Tuning a minibinder against a bacterial cyclic nucleotide-binding protein

A tryptophan sits in a loop beside a long, greasy helical surface, with arginines close by. This is the binding site on our target, a bacterial cyclic nucleotide-binding domain-containing protein, and its partner is a 92-residue helical minibinder. However plausible they look, the structures and binding effects described here are computed, not measured.

Target sequence: MITIESILKEHSFFKDLPSKYFDFIIGCASNVVFKKGEVILKEGGPADKFYVIRDGLVAIYIDQRRQSPIQTIREGDILGWSWLVPPYRYRFSAEAVENTRAVVLDGKCLREKCEKNSDLGYELLKRLISVFTQRLEATRLQLLDVYNMNTENK

Starting binder: SRLERTADRLVREFRDALNDLTDANDNKAPDGVQRRLAQRLADVMQDILDFLAEEEPKARSAADPKIMFSFLMRAEPILDDVVYFIQQKRKQ

Predicted complex (target, then binder):
Amino acid sequence: MITIESILKEHSFFKDLPSKYFDFIIGCASNVVFKKGEVILKEGGPADKFYVIRDGLVAIYIDQRRQSPIQTIREGDILGWSWLVPPYRYRFSAEAVENTRAVVLDGKCLREKCEKNSDLGYELLKRLISVFTQRLEATRLQLLDVYNMNTENK
Amino acid sequence: SRLERTADRLVREFRDALNDLTDANDNKAPDGVQRRLAQRLADVMQDILDFLAEEEPKARSAADPKIMFSFLMRAEPILDDVVYFIQQKRKQ
């Protein structure tokens, strides 16, 4: 039987997180399934949930640019981390383009756990910074590439 | 706070650099102008990388990491818009 604890412990976002912090996180977590075509997050909606993708495929887009998704995410990715900071509103929409299974974390619950335990808050921040910086670095290179400004090294 | 002021400045610079490049491309500015503006945007993105590398270890001792979470939240949509810009530029 697959438990939420085992799912989170094996997910790349939580890799090497000390076991003592999983008790805090599991208390905020539940399983969820989205059918193909279901909207998971709505732009402008209340940002009160954080999703850890187990399998499936999710498209992230701005409503006015729905034909040009910003990103697609799948197993090993995370979604919806706006819950930590005001104004607590999603800035994009997300739609399941395949049947998708995820663990959902209640943002209010998780925020409360982070407030009671600054080490947990730091561990999550560190991992979010890592996700963001990897994407930022890749995008910076793509920007220079589209203008033929990558140093033709090498 | 100094951290908050630096974070606010970087978000503002990131948005402004992207807007300047987007406007130049929309107005069909010469390639040399666009490359200069793309370099400015890339430099701000590098400044953000450097800022996060410097500030991440310091956040361990913070009682409340809200400033850094807020920065990520504000910077992510701008990064999304850079991705969109690149997608459109590649179609040209």

The binder's second and third helices lay M45, L49, L52, F69, L72 and L79 along a target stripe that includes L125, I129, F132 and L136. Binder E76 hydrogen-bonds to the tryptophan, target W81. Each mutant is compared with the template, meaning the best design so far.

1. Taken as a pair, L41->V/D80->E appears roughly binding-neutral in the prediction. On helix 2, the smaller valine still reaches target L143. On helix 3, glutamate keeps aspartate's contact with target I70 and its salt bridge to R135. Both swaps preserve the local chemistry, and neither is kept.

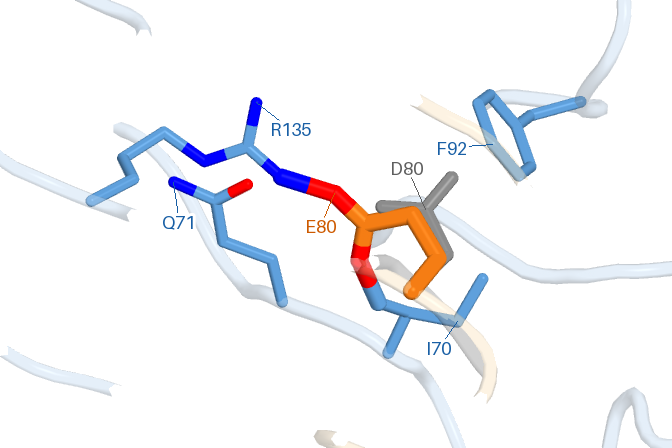
D80->E, with the old side chain in gray, the new one in orange, and target I70, Q71, F92 and R135 in blue. The close-ups each come from a single predicted structure, whose polar contacts are dashed; the description keeps to bonds found in a majority of the models.

2. The A62->L mutant shows essentially unchanged predicted binding. Neither alanine nor leucine makes a lasting target contact from this spot early in helix 3, so the extra bulk probably has little to work with. The template stays.

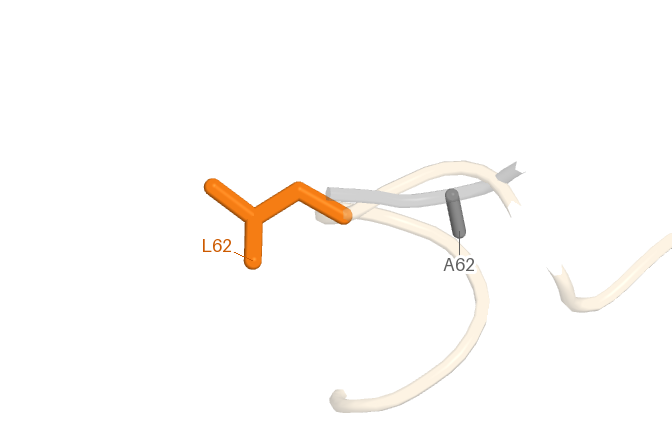
A62->L, with no target residue near enough to draw.

3. With A62->L/M73->D, the binder is predicted to hold the target more tightly, and this becomes the template. Methionine on helix 3 lies against target W81, S82, V85 and R91. Aspartate gives up W81 but hydrogen-bonds to S82 and forms a salt bridge with R91. Binder L62 still has no stable partner and is neutral alone, which points to position 73 as the source of the gain.

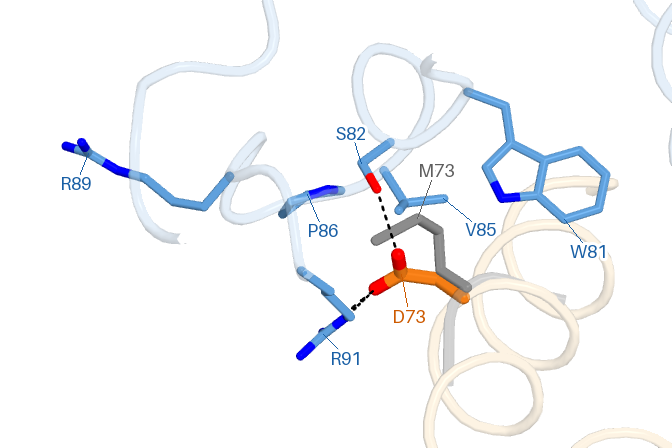
M73->D among target W81, S82, V85 and R91.

4. Here we examine Q39->E/Y84->D. Predicted binding is diminished, and the pair is dropped. Position 39, on helix 2, touches target M149 either way. On helix 3, tyrosine rests against target R65 and S68, whereas aspartate meets target I62 and forms a salt bridge with R65. Binder D81 loses its own bridge to that arginine, so the mutant may merely trade one ion pair for another while sacrificing a ring. Neither swap is tested alone.

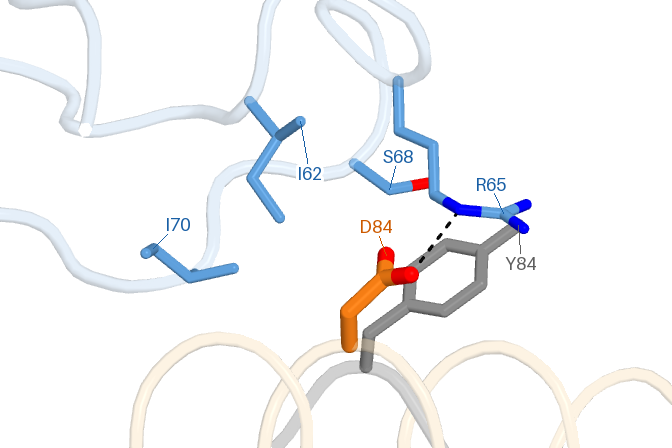
Y84->D beside target I62, R65, S68 and I70.

5. Set against the template, L49->Y is computed to be about equivalent and is not kept. Leucine on helix 2 touches target T133, L136 and E137, while tyrosine retains only T133. Binder A42 also loses its backbone hydrogen bond to target R140. The contacts don't explain why these losses cost so little.

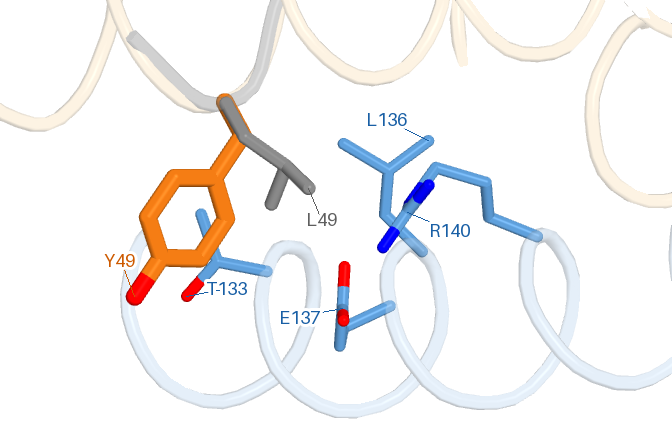
L49->Y near target T133, L136, E137 and R140.

6. Taken on its own, Q39->R is predicted to be about neutral for binding. Arginine leans on target M149 just as glutamine does, and its charge finds no salt bridge, which may be why nothing is gained. Glutamine stays.

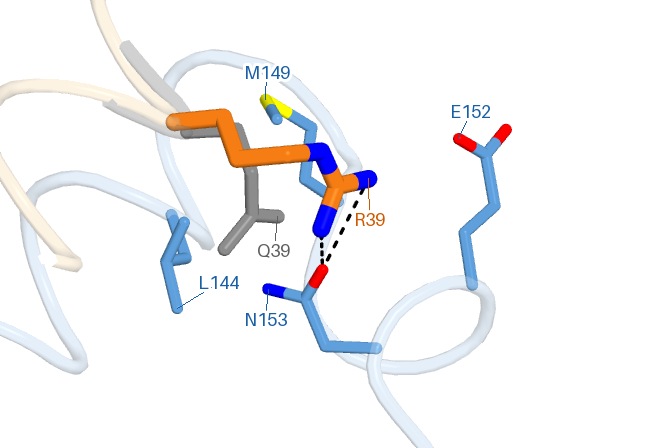
Q39->R with target L144, M149, E152 and N153.

7. The R60->Y mutant shows reduced predicted binding and is set aside. In the current template, this arginine reaches from the loop between helices 2 and 3 to form salt bridges with target D119 and E123 while resting on Y122. Tyrosine touches target Y122 and K126 but has no charge to offer the acids, a likely reason for the drop.

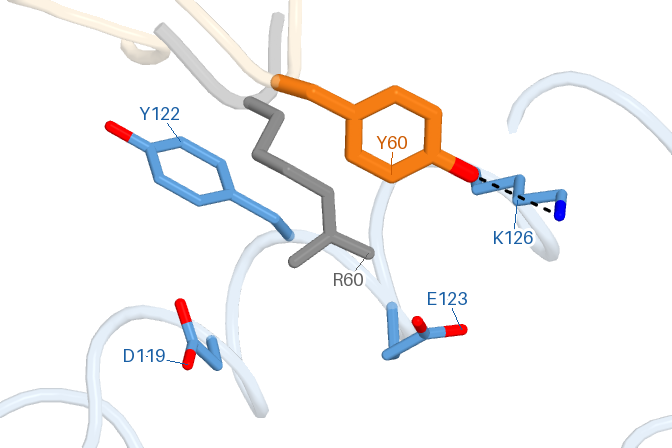
R60->Y facing target D119, Y122, E123 and K126.

8. With L52->V/Y84->K, the binder is expected to bind far less tightly, so the template stands. On helix 2, valine keeps target T133 and touches I129, but loses leucine's contact with F132. Lysine leaves target R65 and S68 for I62 and a salt bridge with E43. The binder's pose shifts, and its F69 and L72 both lose target L128. Disturbed hydrophobic packing is a plausible cause, though the blame cannot be divided between the swaps.

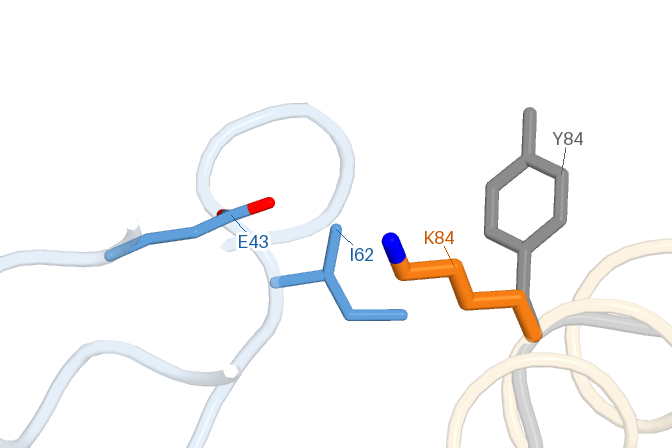
Y84->K near target E43 and I62, with the old binder laid onto the new pose.

9. Next comes K89->M. Modelled binding is largely unaffected, and lysine stays. Late in helix 3, both side chains lie against target V146 and Y147. This suggests that the contact depends on lysine's hydrocarbon stem, which methionine can imitate, more than on its charge.

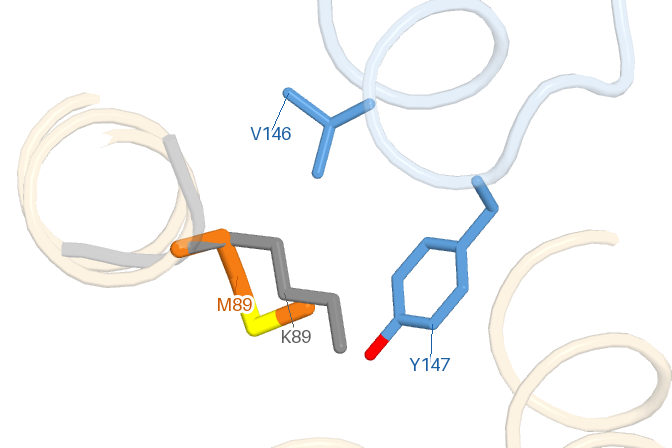
K89->M against target V146 and Y147.

10. Compared with the template, Q39->L/D73->H comes out about level in predicted binding and is not adopted. Leucine keeps the contact with target M149. Histidine exchanges aspartate's polar bonds to target S82 and R91 for packing against W81, while binder E76 picks up a salt bridge to R91. Those gains may offset the losses.

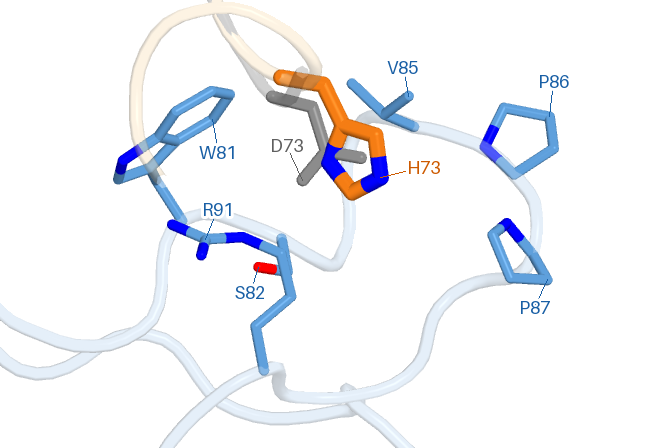
D73->H among target W81, S82, V85 and R91.

11. By itself, D73->W looks binding-neutral in the prediction. Aspartate's hydrogen bonds and salt bridge disappear, but the large ring spreads across target W81, S82, V85, P87 and R91. Broad packing seems able to stand in for polar bonding here. The template keeps aspartate.

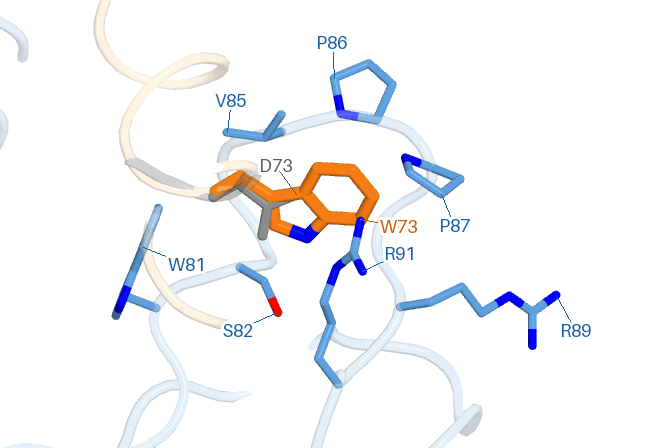
D73->W with target W81, S82, V85, P87 and R91.

12. The Q39->M mutant shows much the same predicted binding and is not carried forward. Methionine meets target M149 as glutamine does, so a greasier side chain apparently adds little. Elsewhere, binder R60 loses its salt bridge to target E123 with no evident net cost.

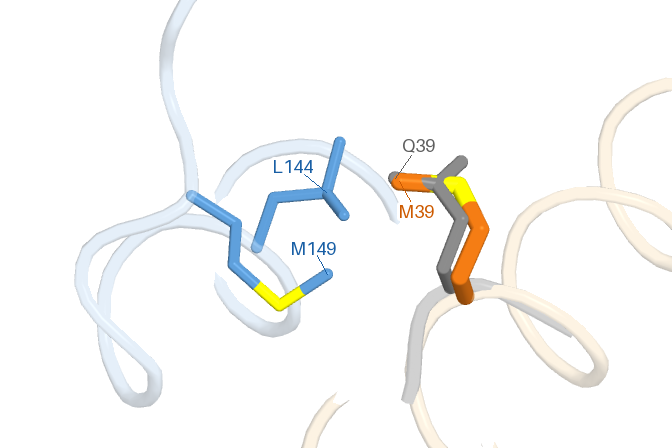
Q39->M beside target L144 and M149.

13. With D73->K, the binder is predicted to bind about as tightly, and the template is unchanged. Reversing the charge removes the salt bridge to target R91, but lysine donates hydrogen bonds to the backbone of target S82, V85 and P87. An acid is evidently not required. Since such different residues fare alike here, the contacts leave it unclear why the original methionine does less well.

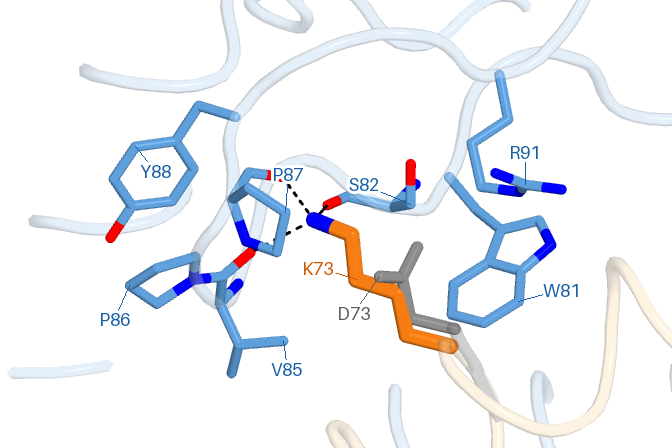
D73->K near target S82, V85, P87 and R91.

14. Here the swap is D80->N. Predicted binding is enhanced, and the mutant becomes the template. Asparagine stays against target I70 but gives up the salt bridge to R135. Binder E76 also pairs with that arginine, so another acid nearby may cost more in repulsion and lost hydration than it returns. That reading also fits mutant 1, where glutamate keeps the charge and brings no gain.

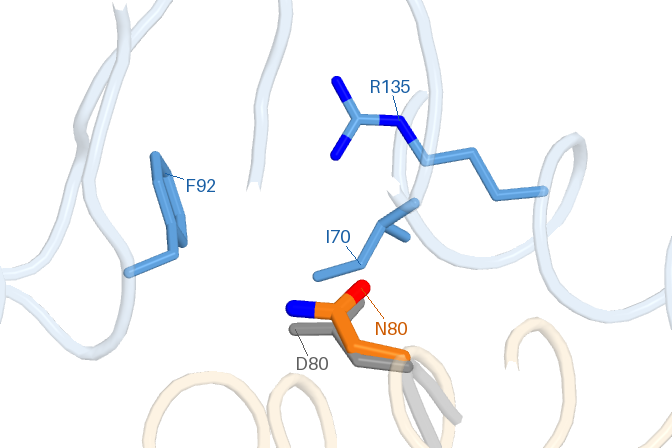
D80->N beside target I70, F92 and R135.

15. Relative to this template, A42->L is computed to be roughly equivalent. On helix 2, leucine keeps alanine's contacts with target R140 and L144 and adds L143. However, binder F85 loses target L143 and binder Q46 loses target R140, so the larger side chain may simply displace its neighbors. Alanine stays.

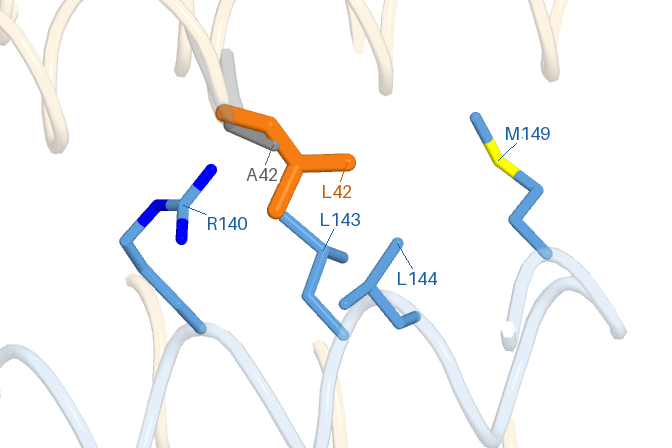
A42->L among target R140, L143, L144 and M149.

16. Taken together, R35->H/P65->Q is predicted to favor binding, and both swaps join the template. On helix 2, histidine reproduces arginine's contacts with target Y147 and M149. On helix 3, proline only grazes target L125, whereas glutamine hydrogen-bonds to the backbone of target S118 and nestles against G121 and Y122. Binder R60 gains a backbone hydrogen bond to target S118, and binder L62 now reaches target E115. The new contacts cluster around position 65, but no mutant separates the two swaps.

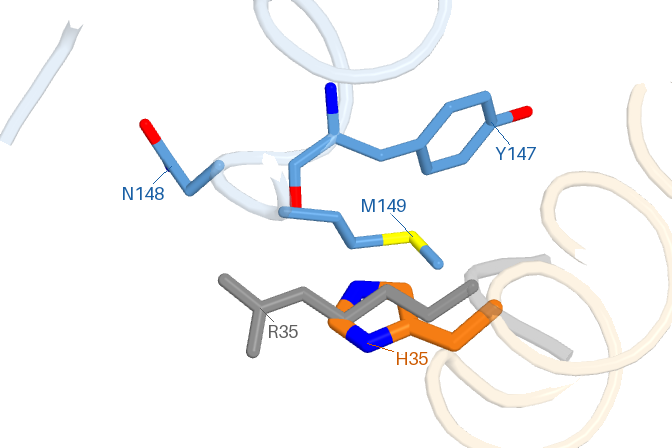
R35->H next to target Y147, N148 and M149.

17. The E76->S mutant shows weaker predicted binding and is discarded. From helix 3, glutamate hydrogen-bonds to target W81, lies against W81 and F92, and forms a salt bridge with R135. Serine makes only glancing contact with target W81, F132 and R135. It probably lacks both the reach and the charge that this spot rewards.

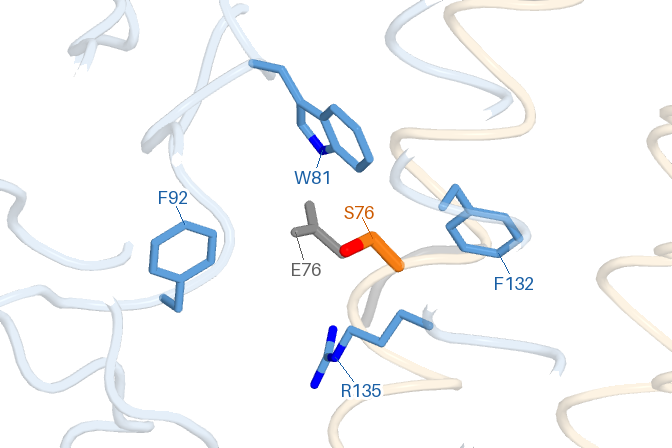
E76->S among target W81, F92, F132 and R135.

The best design overall is mutant 16. It carries R35->H/A62->L/P65->Q/M73->D/D80->N, has a confidently modelled interface, and is predicted to bind far better than the starting binder.

Final binder: SRLERTADRLVREFRDALNDLTDANDNKAPDGVQHRLAQRLADVMQDILDFLAEEEPKARSLADQKIMFSFLDRAEPILNDVVYFIQQKRKQ

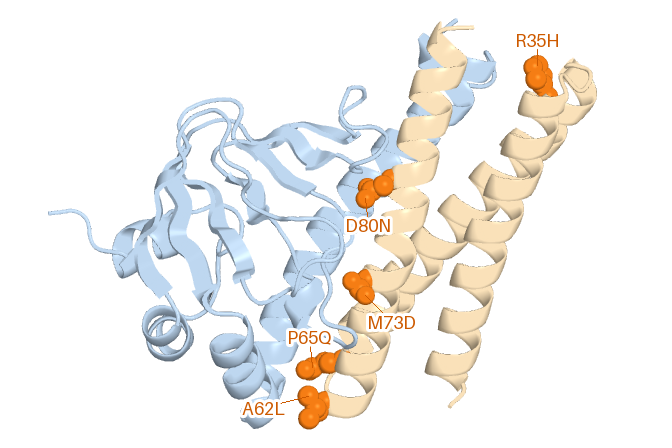
The final complex, with the target in pale blue, the binder in pale orange, and side chains that differ from the start as orange spheres.

So what does this target want? The predictions favor a hydrophobic face, built from binder M45, L49, L52, F69, L72, L79 and I86, along the target surface from L125 to L143. Around it, they favor a long acid at binder position 76 for target W81 and R135, a neutral amide at 80, and arginine over tyrosine at 60. Glutamine at binder position 65, reaching target S118, is favored in company with histidine at 35.

Binder position 73 does better with aspartate than methionine, though histidine, tryptophan and lysine serve about as well as aspartate by engaging the target loop in other ways. Binder positions 39, 42, 49, 62 and 89 tolerate the single swaps tried without gaining from them. The predictions argue against cutting binder E76 down to serine and, less certainly because the swaps come in pairs, against shrinking binder L52 or replacing binder Y84 with a charged residue. A salt bridge alone is no guarantee of better predicted binding, so weigh each one against the contacts it displaces.